# Minibinder mutations against a Bacillales uridine/cytidine kinase

The target was a Bacillales uridine/cytidine kinase, an enzyme that phosphorylates pyrimidine nucleosides.

Target sequence: MKQKPIVIAIAAVSGGGKTTVAKNVASKLNDARTIHFDDYDIEGPSDIGRWVEESASYDDWNVEPIVNDIKSLVHESNVQYIIVDYPFSYLNKQMKELIDHSFYIDTPLDIAMARRFLREPMDSINDVIDDYELYLEVGRKAYKLMENKVKPDADYIIDGQLPLDEIVKEILNNL

Starting 71-residue minibinder: EEEEEEEEERERRRRKRKKLKELLKEVKEVGKEKGVSPEVVRKVVKQARLFYMLFGIPPSESVEELLERFR

Co-folded model of the target and the binder:
């Protein structure tokens, strides 16, 4: 009899390594598929700045496209693992019901910020200045919300400064 | 193989950044065309840039939806 696939969520702030970790975990498992949050058209709160200051409910993020793809994969005959590169852990009600294991990659915000800037093509110094200003105004608060709400919600918290193979090994050992 | 995957990821990131820049340009152009106040245009630009900062993707809403949201 076919068992349902094991759904594994991997969360981190942007630049924290969740995509790389998800791909590497999947590469070590038989019949694994990955789903990546940044491949979808996700609708968020109407005003993120206000969301950060007021409700901060992750149910305000419409993740239905990801939910639908997970449900489709559950019905496929050759899928044993679904590795979801997904930032909210169990804090969205639709996703909570689908996730079997949640991991948080705990990368310091300054390291994550540096990684983001190193990977992103920026056209001018004014773009860089504008992004730092936005980070200080709102972005850092949004990432602090993840550290305060998402990290403690995960089943496992893994040091994001570990070598990649150690992070992957720790995830594989807790499946 | 590893170099090929890294190049594909850079190309993917470049396309997403380009989509964001095109969206921001369109917000400014449509906002001016429709007589939307500069304050509303700035709020929409900020919203889109913040969404991209947090998740690495541009928002999916249309320019008209975004402008109407902040009126």

The target site combined a hydrophobic patch (I48, W61, F88, L134, Y143) with acidic stretches around D38 and E120. The binder's second helix lay on the patch, while its basic first helix faced the acids. All structures were computer models of the complex, so every outcome was predicted rather than measured.

## 1. K21P, K46Y, M53W, F55I

This mutant scored far below the starting design. It could not be placed reliably on the target, leaving its contacts unknown. Proline may have disrupted the first helix, while tryptophan and isoleucine may have fitted poorly where M53 had met target Y135 and F55 had met target W61.

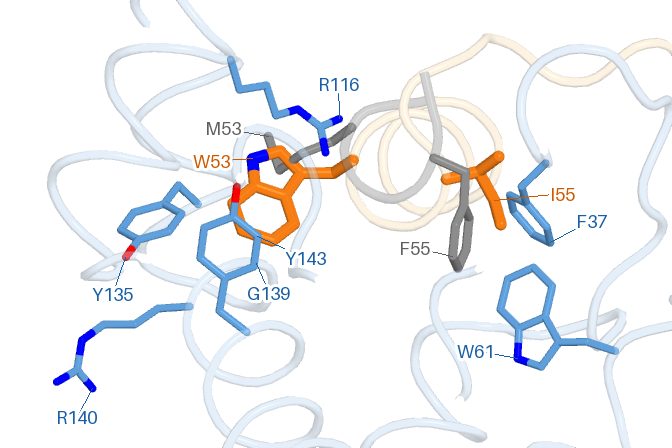
M53W and F55I near target F37, W61, Y135 and Y143, with old side chains gray, new ones orange and target residues blue. Only one of the repeated predictions is pictured each time, with dashes for its possible hydrogen bonds; the text goes by what most predictions agree on, which may be fewer bonds.

## 2. E3L, Q47N, E61R, R69T

These mutations gave a better predicted binder, which became the running best. Binder E61 had made no lasting contact, but R61 formed a salt bridge with target E43 and a hydrogen bond to the target's G44 backbone. The shorter N47 bonded to the target backbone at S46 and I48 instead of P45 and I48. T69 hydrogen-bonded to target S46, and L3 stayed unengaged. Reversing a charge beside an acidic loop plausibly helped, though no mutation was tested alone.

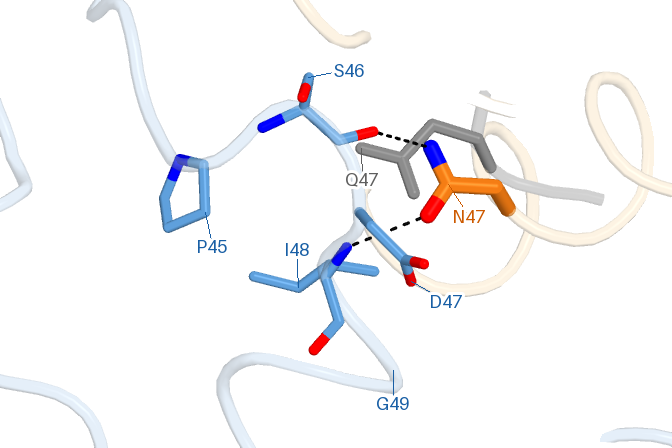
Q47N beside target P45, S46, D47 and I48.

## 3. R13H, N47A, M53H

The mutant scored about level with the running best and was not kept. A47 lost asparagine's hydrogen bonds to the target backbone. H53 gave up packing against target Y135 but bonded to target D131, and H13 settled against target R119 and E120. Gains and losses may have cancelled.

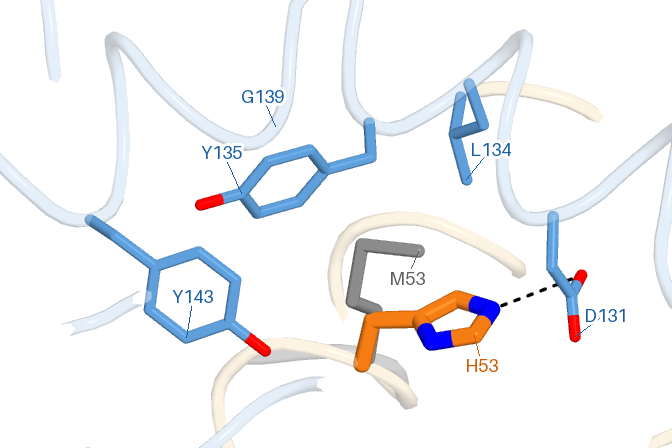
M53H among target D131, L134, Y135 and Y143.

## 4. K19E, P38E, S60T

Predicted binding was essentially unchanged, and mutant 2 remained the running best. T60 added packing against target I42 but dropped serine's bond to the target's E43 backbone. K19E removed a salt bridge to target D41, while binder position 38 stayed off the interface.

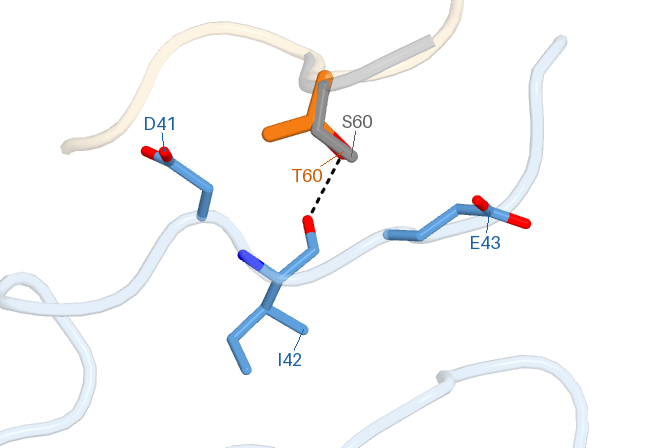
S60T beside target D41, I42 and E43.

## 5. R12L, R13Y, L54W

This was a far poorer predicted binder than the running best. R12L removed salt bridges to target D38 and D39, although Y13 bonded to target R119. W54 reached beyond leucine's partners, target A142 and Y143, to target W51 and W61, while binder L50 lost target I48. Lost charge pairing or crowding may have outweighed the added contacts.

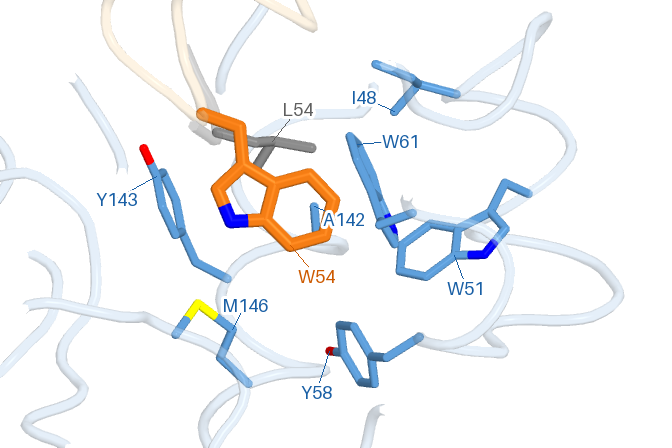
L54W among target I48, W51, W61, A142 and Y143.

## 6. K21H, Y52R, S60L, F70K

The combination fell far below the running best. The binder shifted, and H21, L60 and K70 lost their predecessors' contacts with target D123 and D127, the D41 loop, and D47, respectively. R52 paired with target D131, abandoning tyrosine's partner, E120. Leucine lacks serine's hydroxyl, which may have loosened the loop contact, but the shift made causes hard to separate.

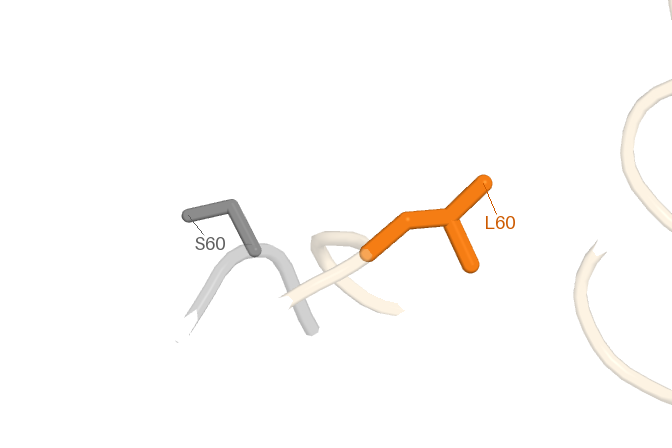
S60L, with the earlier binder superimposed on the mutant's pose.

## 7. E9D, R14G, I57R

This mutant scored below the running best. The shorter D9 lost the salt bridge to target K23, and G14 only grazed target P121. R57 exchanged isoleucine's packing against target F37 and D38 for bonds to the target backbone at Y40 and I42. Glycine may also have destabilized the first helix.

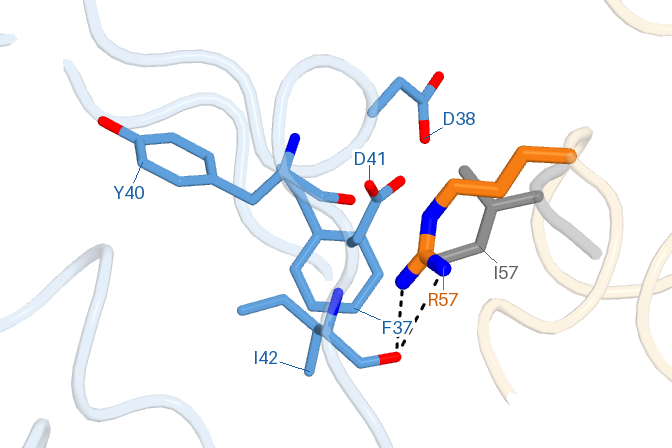
I57R near target F37, D38, Y40 and I42.

## 8. E9T, R13K, R49Y

The result was a poorer predicted binder than the running best. Y49 hydrogen-bonded to target R116 and D131 but could not retain arginine's salt bridge to the latter, and the binder moved. T9 held target K23 by a hydrogen bond instead of a salt bridge, while K13 paired with target D38. The new contacts apparently did not repay what was lost.

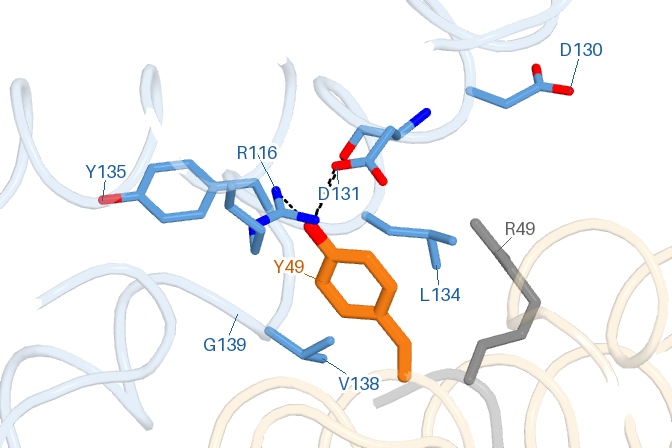
R49Y among target R116, D130, D131 and L134.

## 9. R17K, L50M, F55E, F70L

Together these scored far below the running best. Binder F55 had nestled among target F37, I48, W61, F88 and M146, of which E55 kept only F37 and W61. A charge in such nonpolar surroundings was probably costly. K17 also lost arginine's salt bridge to target D131, whereas M50 and L70 broadened their packing.

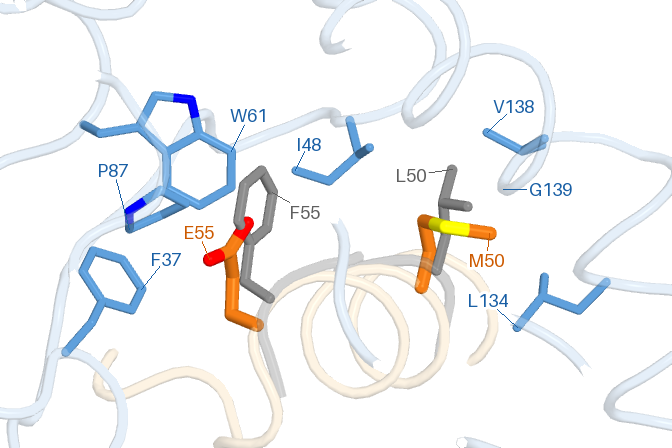
F55E and L50M near target F37, I48, W61 and V138.

## 10. K16L, G56D, S60T

This mutant scored above the running best and replaced it. Where glycine had merely brushed target D38, binder D56 formed a hydrogen bond to target S14 and a salt bridge to target R119, despite the target's nearby E120. L16 still rested against target D38, without lysine's polar bonds, and T60 again packed against target I42. Since S60T had brought no net gain in mutant 4, D56 was a plausible contributor, though its effect was not isolated.

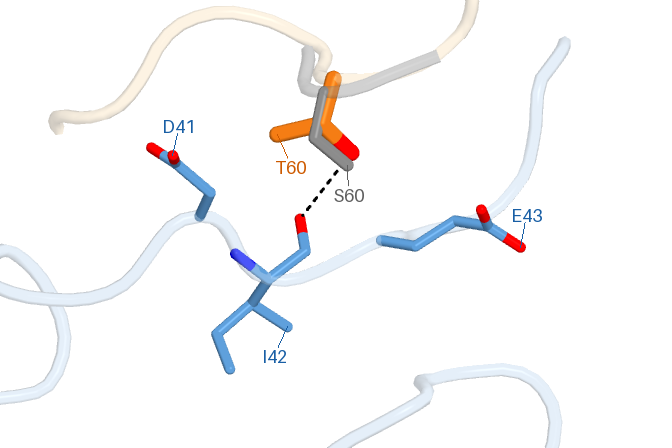
S60T alongside target D41, I42 and E43.

## 11. R17Y, F51Y, R61G

The mutant was a poorer predicted binder than the new running best. R17Y removed salt bridges to target E120, D123 and D131, and R61G removed the one to target E43. Y51 kept phenylalanine's packing and added hydrogen bonds to the target backbone at I42 and G44. Losing the arginines seemed the likelier cause.

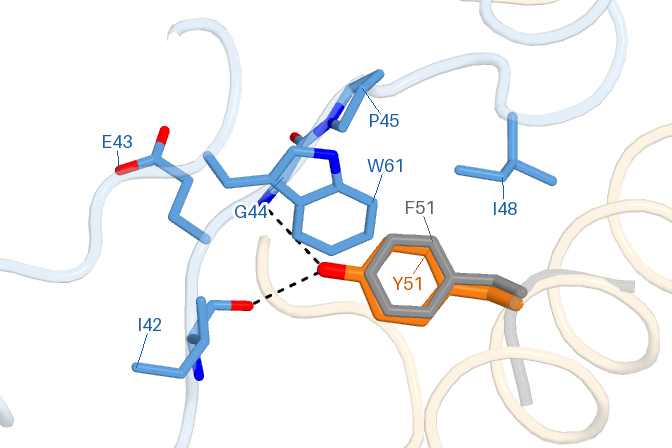
F51Y near target I42, G44, I48 and W61.

## 12. E6S, F51Y, R71A

This set scored below the running best. Y51 made the same backbone bonds, S6 only skimmed target K23, and binder position 71 remained unengaged. These local contacts did not explain the decline, although elsewhere binder R13 lost target D38 and binder R14 lost target P121.

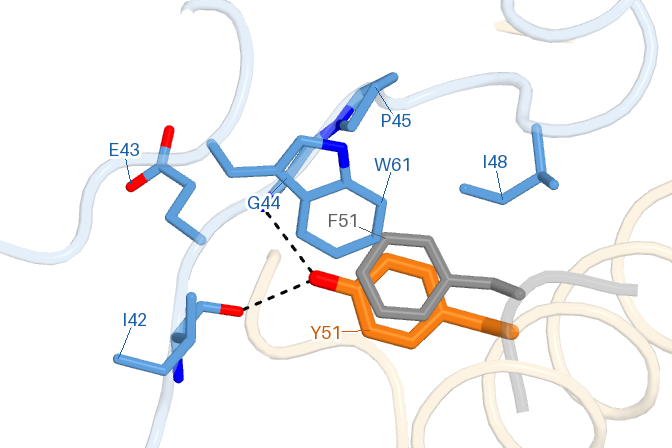
F51Y with the target's I42 to P45 loop, I48 and W61.

## 13. L16E, R17A, K19M, F70D

These mutations produced a far poorer predicted binder than the running best. A17 lost the salt bridges to target E120, D123 and D131, and M19 the one to target D41. E16 and D70 no longer packed against target D38 and D47, respectively. Removing bases while adding acids probably made the binder a poor electrostatic match.

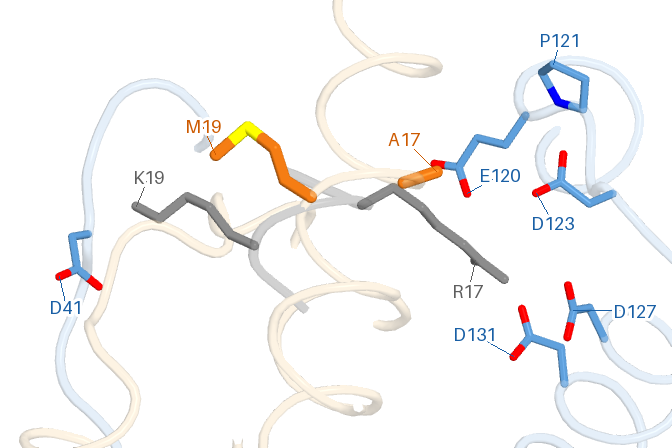
R17A and K19M with target D41, E120, D123 and D131.

## 14. R14V, R49V, D56T

The mutant scored far below the running best. No dependable arrangement of the complex emerged. Previously, binder R14 had leaned on target P121, R49 had paired with target D131, and D56 with target R119. Removing those charges, or placing β-branched valines in helices, may have been responsible.

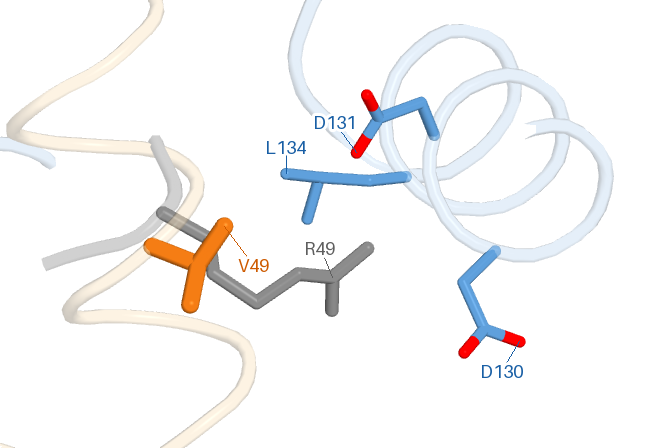
R49V superimposed on the earlier design's pose, beside target D130, D131 and L134.

## 15. R12K, V40A, F51Y

This mutant roughly matched the running best and was not adopted. K12 preserved the salt bridges to target D38 and D39, A40 made no stable contact, and Y51 again bonded to the target backbone. Tyrosine thus appeared tolerable, suggesting that its companion mutations contributed to the declines in mutants 11 and 12.

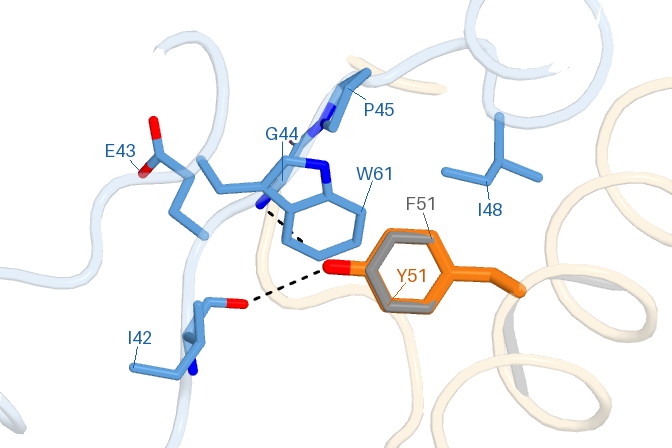
F51Y beside target I42, G44, I48 and W61.

## Final design and target preferences

Mutant 10 was the best overall and a far better predicted binder than the start, with a confidently modelled interface. It carried E3L, K16L, Q47N, G56D, S60T, E61R and R69T.

Final sequence: EELEEEEEERERRRRLRKKLKELLKEVKEVGKEKGVSPEVVRKVVKNARLFYMLFDIPPTRSVEELLETFR

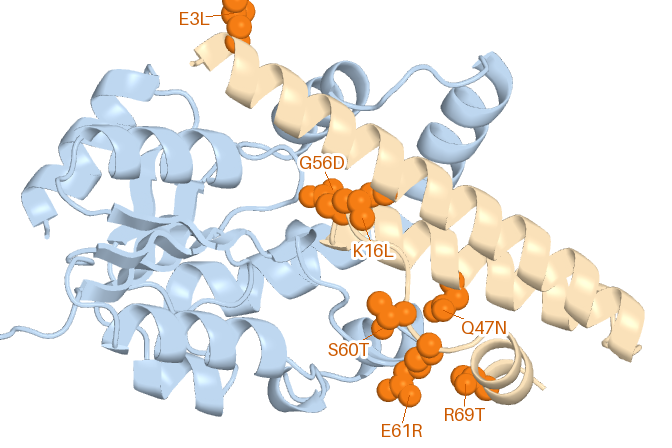
The final complex, with the target pale blue, the binder pale orange and side chains changed from the start as orange spheres.

Because mutations came in groups, preferences at single positions remained inferences. The predictions favored a hydrophobic binder face of L50, F51, M53, L54 and F55 against target I48, W61, F88, L134 and Y143. Around it, they favored basic side chains at binder positions 12, 17, 49 and 61, facing the target's acids. Short polar residues suited binder positions 47, 60 and 69, along the target's I42 to I48 stretch, and aspartate suited position 56, near target S14 and R119.

The predictions disfavored combinations that put charge at binder position 55, tryptophan at 53 or 54, or proline or glycine in the first helix, as well as those that stripped the salt-bridging arginines. Extra contacts alone were not enough: the favored designs kept the hydrophobic core intact and added complementary polar contacts at its rim.